The starting design was a nanobody of 119 residues directed at a DUF3768 domain-containing protein from an uncultured Tateyamaria species.

Target: MRATARTDTRQPEYINCPVERQLIADQNDLFRRAWPLAPMLGRFKMASDIAARSGEFQLACLEAVRHYDNFTLDTDLQGTHRTGAFKVEGETVCFEISLLDETYKNRSAAPADLGKTRRVLTIYSPQDL

Starting nanobody: EVQLQESGGGLVQAGGSLRLSCAASGRTSGISIVGWFRQAPGKEREFVAEISFISGITYYADSVKGRFTISRDNAKNTVYLQMNSLKPEDTAVYYCAALSVPGGLTAYWGQGTQVTVSS

Structure prediction before any mutation:
């Protein structure tokens, strides 16, 4: 019985609490969908291979990220909507959202607290690994 | 295809330390994230720690912050979990998981290694 934990009476721990996990996932979705109109939420970044591609390719990547909703527990290990992969012009492109503090220098100490968390979404390709 | 093999588990007294290793083999060049998860008897699997190969950023469950450290050795395709100040509550089977990009993100899991912390 592996129900997605819509309700869980355990005390909240960051990513391990189902309620907190869903809250983080919703905030990651909000961030992806709101960019670039909500710069206080975070930043988008392109890794070296993506940054070297044409503007058309890059715009297609941004649109794919904004509309991405193909999260599975097998491809998004924590279930927080932090990672995904899609195709642009037949090529695999990935994204990853990092959860940082207000300085962008350290990990967020409270990932589910939108006010204390800043996001960096990195778009990358297999060549960047 | 990626294969993951955990090692380093065992029995240790409370306050002690263990280092778990997750050795990756197969098509390892596309690994983007490696994480550690654990499952105690009668409980759901829970996240422990994760390291991103793109950003280098590490993440920890609140219950292990300050006691556990995840790190990477790129030359050996190995990720470590250094577990210090162990508590009986840390007793579980520890699993390594990796996300790899052979054509889309795909998760691969190891078979687990038992960690038992006695009081």
């Amino acid at each position: 019985m592996r129900a997605t934990a819509r309700t869980d009476t355990r005390q909240p721990e960051y990513i391990n609490c189902p309620v907190e996990r869903q809250l983080i996932a919703d905030q990651n979705d909000l961030f992806r969908r709101a960019w670039p109109l909500a710069p206080m939420l975070g930043r988008f970044k392109m890794a070296s291979d993506i940054a070297a591609r044409s503007g058309e390719f890059q715009l297609a990547c941004l649109e794919a990220v904004r509309h991405y909703d193909n999260f599975t527990l097998d491809t998004d290990l924590q279930g927080t909507h932090r990672t995904g992969a899609f195709k642009v012009e037949g090529e695999t492109v990935c994204f990853e959202i990092s959860l940082l503090d207000e300085t962008y220098k350290n990990r967020s100490a409270a990932p589910a607290d939108l006010g204390k968390t800043r996001r960096v979404l990195t778009i990358y390709s297999p060549q960047d690994l | 295809e990626v294969q993951l093999q955990e090692s380093g588990g065992g029995l240790v007294q409370a306050g002690g330390s263990l280092r778990l290793s997750c050795a990756a083999s197969g098509r390892t060049s596309g690994i983007s994230i490696v994480g550690w998860f654990r499952q105690a008897p009668g409980k759901e699997r829970e996240f422990v720690a994760e390291i991103s190969f793109i950003s280098g950023i590490t993440y920890y469950a609140d219950s292990v912050k300050g006691r556990f450290t995840i790190s990477r050795d790129n030359a050996k395709n190995t990720v470590y979990l250094q577990m210090n100040s162990l508590k009986p509550e840390d007793t579980a089977v520890y699993y390594c998981a990796a996300l790899s990009v052979p054509g889309g993100l795909t998760a691969y899991w190891g078979q687990g290694t038992q960690v038992t912390v006695s009081s």

Numbering is sequential along each chain, not by an antibody scheme. All structures and outcomes here are model predictions, and none was measured.

The nanobody's CDR3 lay across the target's Asp74 to Leu77 loop and the neighboring strands. CDR2 made polar contacts with target Gln78, Arg82, Glu96 and Arg107, while CDR1 reached target Tyr124 and Leu129. Each mutant carried one edit to the template, the best design up to that point.

## Gly103 to Pro

Binder Gly103, in CDR3, only grazed target Lys87 and Thr92. Proline was predicted to stabilize binding, and this mutant became the template. Its backbone hydrogen-bonded to target Thr92, and binder Pro102 now rested on target Pro126. Proline may have stiffened the loop in a useful shape.

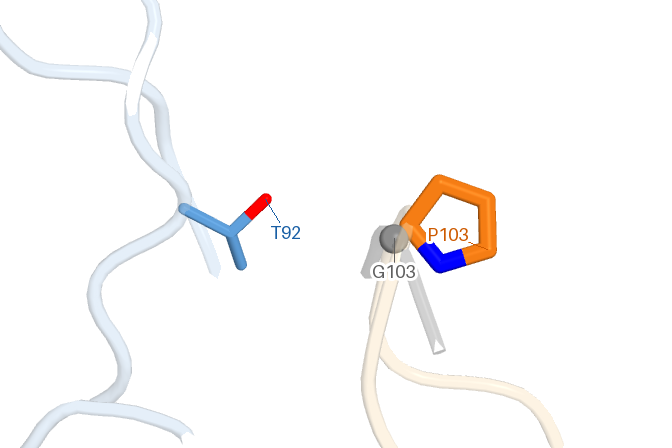
Gly103 to Pro beside target Thr92, with the old side chain gray, the new one orange and target residues blue. Dashes in these pictures mark polar contacts in a single prediction; some don't hold up in repeat predictions, and the text doesn't count them.

## Leu105 to Ile

Binder Leu105, in CDR3, lay against target Thr75, Thr83, Gly84 and Ala85. The isoleucine mutant was predicted to bind less favorably than the template. It lost Thr83 and Gly84, perhaps because isoleucine branches nearer the backbone and fitted this surface less well.

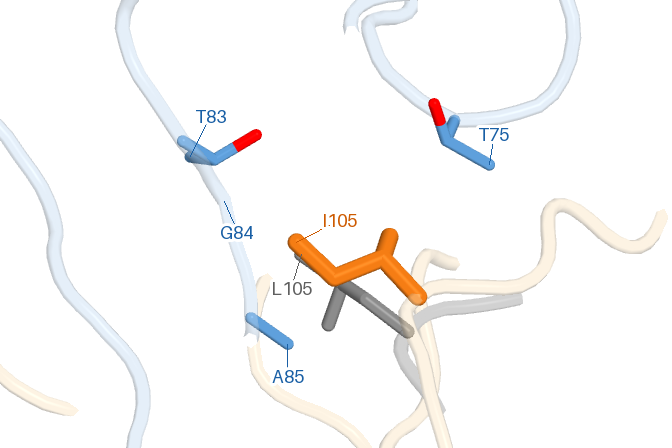
Leu105 to Ile with target Thr75, Thr83, Gly84 and Ala85.

## Thr58 to Gln

Binder Thr58, in CDR2, hydrogen-bonded to target Arg107 through backbone and side chain. With glutamine in place, predicted binding was about as before, and the template stayed. Gln58 hardly reached Arg107, suggesting that those bonds contributed little.

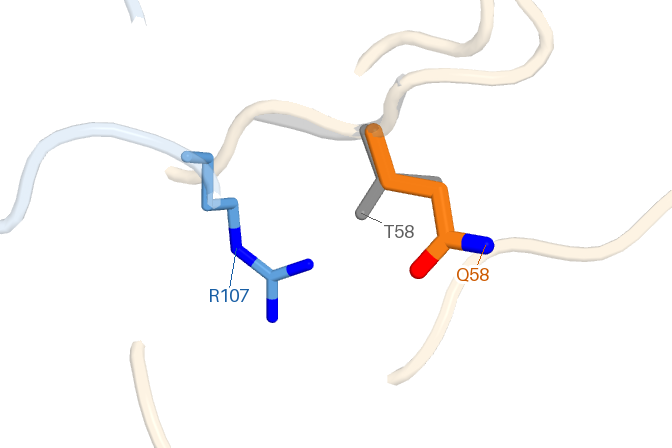
Thr58 to Gln near target Arg107.

## Gly30 to Met

Binder Gly30, in CDR1, just brushed target Leu129. Methionine was predicted to destabilize binding. It settled on target Pro126, while binder Pro102 lost that contact and binder Glu50 stopped packing against target Gln78. A side chain here may have disturbed how the loops sat.

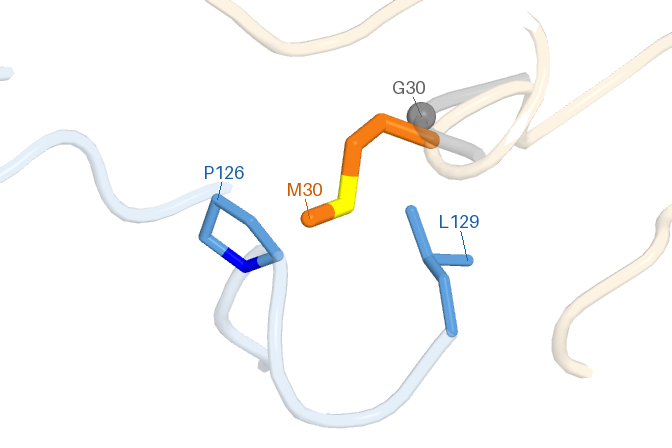
Gly30 to Met with target Pro126 and Leu129.

## Leu99 to Gly

Binder Leu99, in CDR3, nestled against target Thr75 and Leu77. The glycine mutant was computed to bind far less favorably and could not be placed reliably on the target. Removing the side chain probably emptied a hydrophobic anchor site and loosened CDR3.

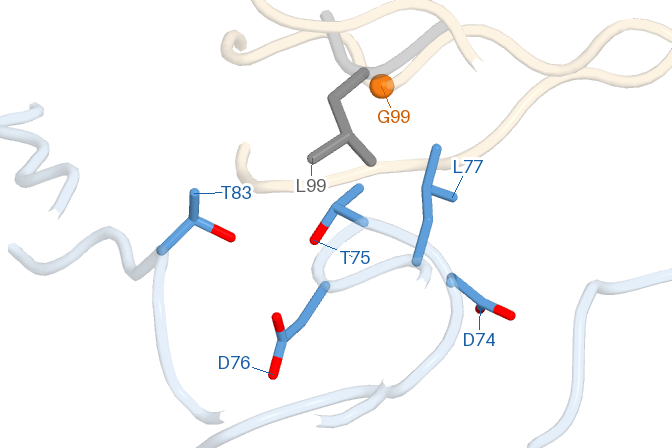
Leu99 to Gly with target Asp74, Thr75, Asp76, Leu77 and Thr83.

## Ser52 to His

Binder Ser52, in CDR2, hydrogen-bonded to Glu96 on a target strand. With histidine there, the nanobody was predicted to bind more loosely. His52 kept the bond and pressed against Glu96, but binder Tyr59 lost a hydrogen bond to target Arg82. The ring may have crowded the site.

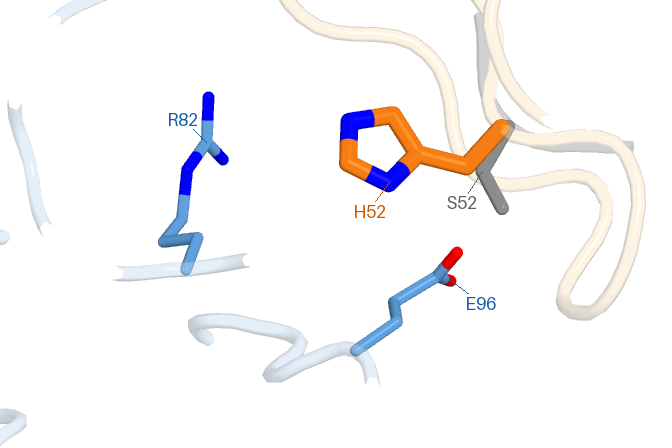
Ser52 to His with target Arg82 and Glu96.

## Ile54 to Thr

Binder Ile54, in CDR2, covered target Tyr124, Asp128 and Leu129. The computed verdict on threonine was destabilizing. Thr54 kept Tyr124 and hydrogen-bonded to target Glu96, but gave up Asp128 and Leu129, and binder Ser55 lost its own bond to Glu96. Rearranged polar contacts apparently did not replace the hydrophobic cover.

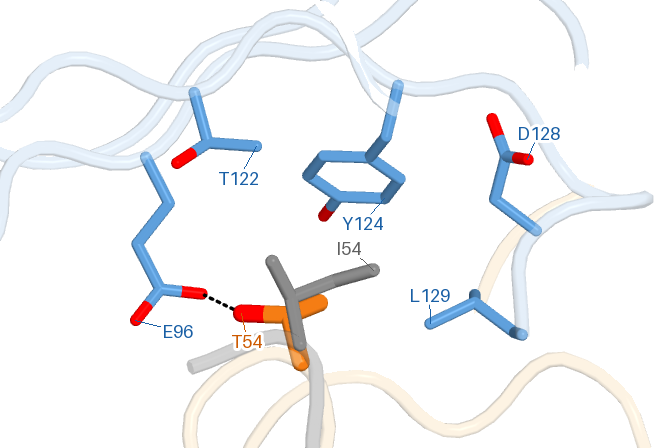
Ile54 to Thr with target Glu96, Thr122, Tyr124, Asp128 and Leu129.

## Ser55 to Tyr

Binder Ser55, in CDR2, hydrogen-bonded to target Glu96. The tyrosine mutant was predicted to bind about as favorably as the template, which was retained. The ring lay on target Ser98, Leu100 and Val120, and binder Ile33 met Glu96. The serine's bond seemed dispensable, although the added bulk brought no net gain.

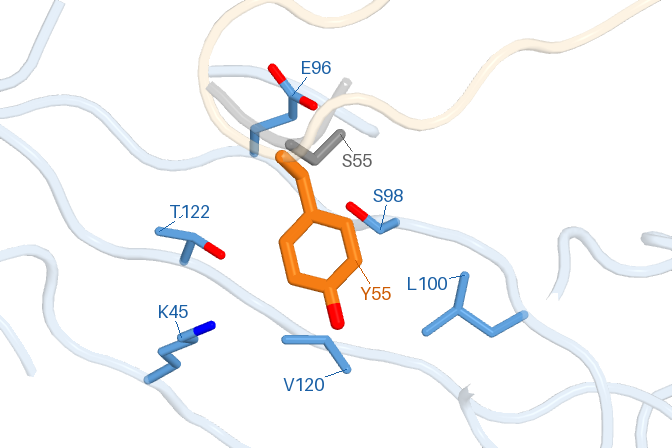
Ser55 to Tyr with target Lys45, Glu96, Ser98, Leu100, Val120 and Thr122.

## Gly30 to Ser

Binder Gly30 still made only glancing contact with target Leu129. Serine loosened predicted binding. It gained no contact, and the packing lost with methionine was lost again, along with binder Tyr59's bond to target Arg82. Since small and large side chains both hurt, CDR1 may need glycine's backbone freedom.

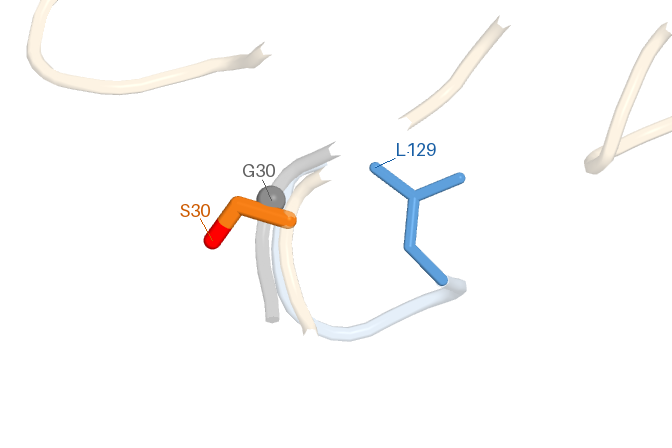
Gly30 to Ser near target Leu129.

## Glu50 to Asn

Binder Glu50, in CDR2, formed a salt bridge with target Arg82 and hydrogen-bonded to and packed against target Gln78. Asparagine was predicted to be strongly destabilizing, and no dependable pose emerged. Shorter and uncharged, it could not supply the salt bridge, which likely helped position the nanobody.

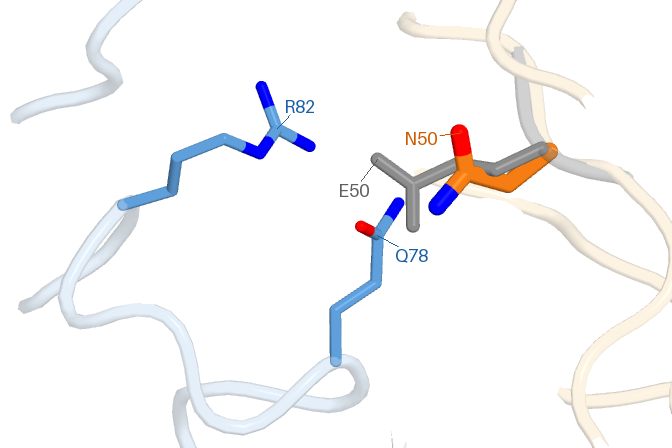
Glu50 to Asn, laid onto the template's pose, with target Gln78 and Arg82.

## Ser55 to Val

Binder Ser55 still held its hydrogen bond to target Glu96. The valine mutant was predicted to bind more favorably and became the template. Val55 only skimmed target Glu96, Ser98 and Thr122. Binder Ile33 met Glu96, as it had with tyrosine, and binder Phe47 met target Ile15, while binder Glu46 drew near the like-charged target Glu13. These contacts did not clearly explain the gain, though a compact nonpolar group may suit this spot.

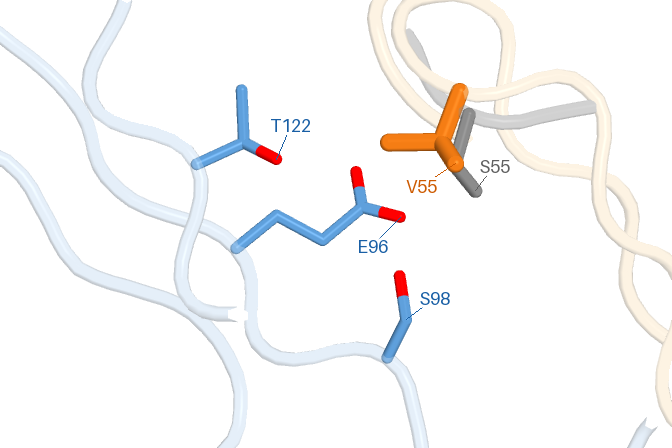
Ser55 to Val with target Glu96, Ser98 and Thr122.

## Ser52 to Ala

Binder Ser52 remained hydrogen-bonded to target Glu96. With alanine, the nanobody was expected to bind more loosely. Ala52 lacked the hydroxyl and scarcely touched Glu96. Taken with the histidine result, this suggested a need for both small size and a hydrogen-bond donor.

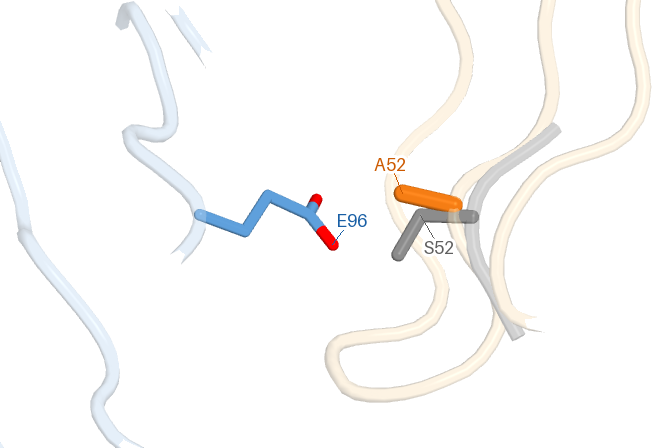
Ser52 to Ala beside target Glu96.

## Pro102 to Tyr

Binder Pro102, in CDR3, rested on Pro126 in a target helix. Tyrosine was predicted to stabilize binding, and the mutant became the template. Tyr102 kept that contact, and binder Val101 gained target Leu129. Aromatic rings pack well against proline, which may have outweighed the loss of binder Pro103's bond to target Thr92.

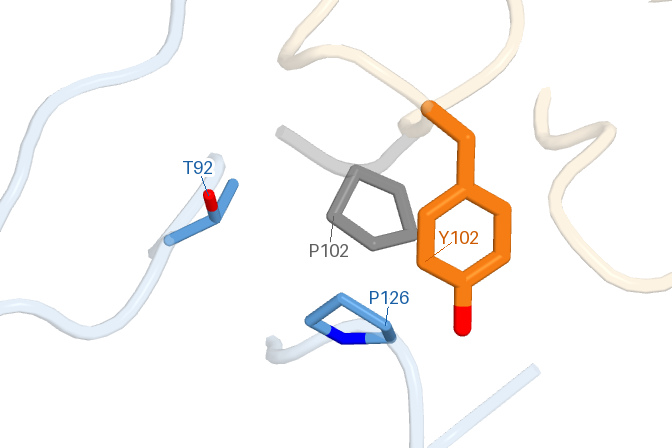
Pro102 to Tyr with target Thr92 and Pro126.

## Ala97 to Met

Binder Ala97, at the base of CDR3, lightly touched target Leu77. The methionine mutant was computed to bind far less favorably. Met97 packed against Leu77, but binder Leu99 left target Thr75, and binder Ala107 lost its backbone bond to target Asp74. The longer side chain probably wedged the target loop away.

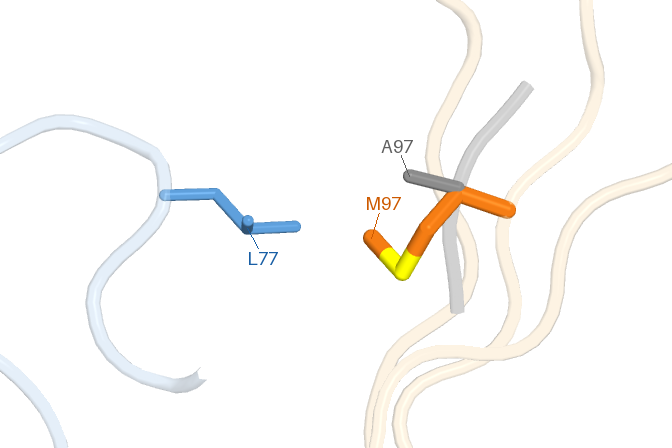
Ala97 to Met beside target Leu77.

## Leu105 to Ile

In the current template, binder Leu105 touched target Thr75, Thr83, Gly84, Ala85 and Cys94. Isoleucine again loosened predicted binding, this time losing Thr83 and Cys94. The repeated loss of Thr83 pointed to leucine's shape as the better fit.

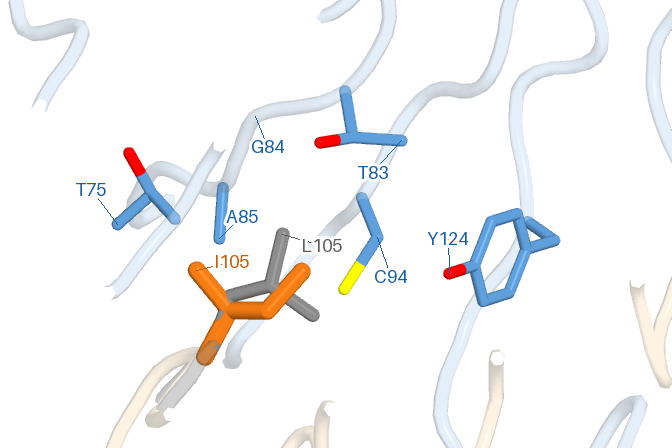
Leu105 to Ile with target Thr75, Thr83, Gly84, Ala85, Cys94 and Tyr124.

## Ala107 to Leu

Binder Ala107, in CDR3, sat against target Asp74 and shared a backbone hydrogen bond with it. The computed verdict on leucine was strongly destabilizing. The bond survived, but the side chain packed against target Leu77 instead, and distant binder Ser32 lost its bond to target Tyr124. The extra bulk may have tilted the nanobody.

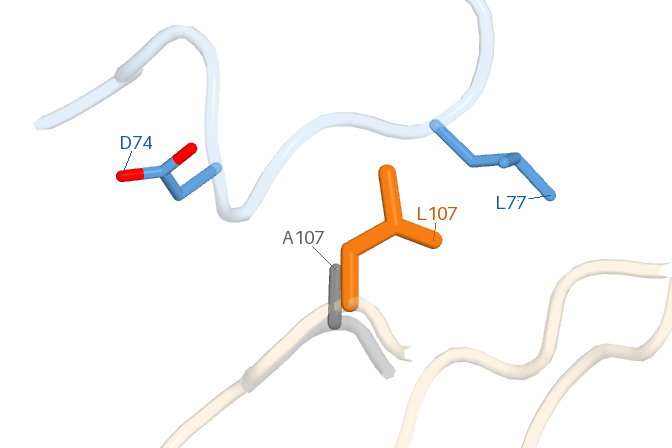
Ala107 to Leu with target Asp74 and Leu77.

## The resulting design

The best design carried Gly103 to Pro, Ser55 to Val and Pro102 to Tyr. It was predicted to bind far better than the starting nanobody, with a confidently modelled interface.

Final nanobody: EVQLQESGGGLVQAGGSLRLSCAASGRTSGISIVGWFRQAPGKEREFVAEISFIVGITYYADSVKGRFTISRDNAKNTVYLQMNSLKPEDTAVYYCAALSVYPGLTAYWGQGTQVTVSS

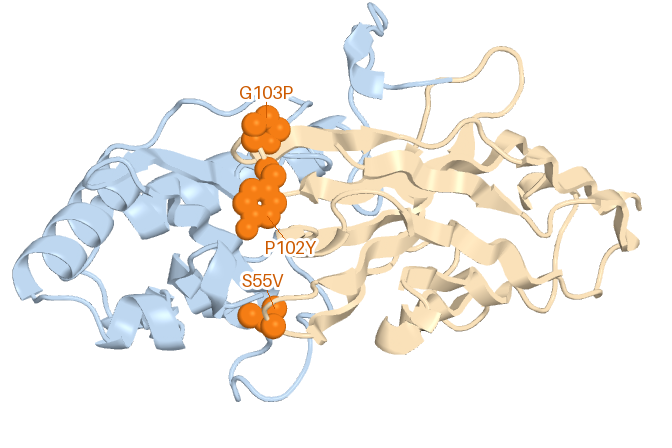
The final complex, with the target pale blue, the binder pale orange and side chains that differ from the start as orange spheres.

## What the target wants

The predictions favor two anchors on the binder: an acidic residue at 50 for target Arg82 and Gln78, and leucine at 99 against target Thr75 and Leu77. Around these, they favor leucine at binder 105 over the target's Thr83 to Ala85 strand, isoleucine at 54 over target Tyr124 and Leu129, and a small hydrogen-bond donor at 52 for target Glu96.

The predicted gains came at the binder's loop tips, from valine at 55, proline at 103 and an aromatic ring at 102 facing target Pro126. The bonds to target Arg107 appeared dispensable.

The predictions argue against replacing binder Gly30 and, most strongly, against weakening either anchor or enlarging the alanines at binder 97 and 107, where the target's Asp74 to Leu77 loop seems to leave little room.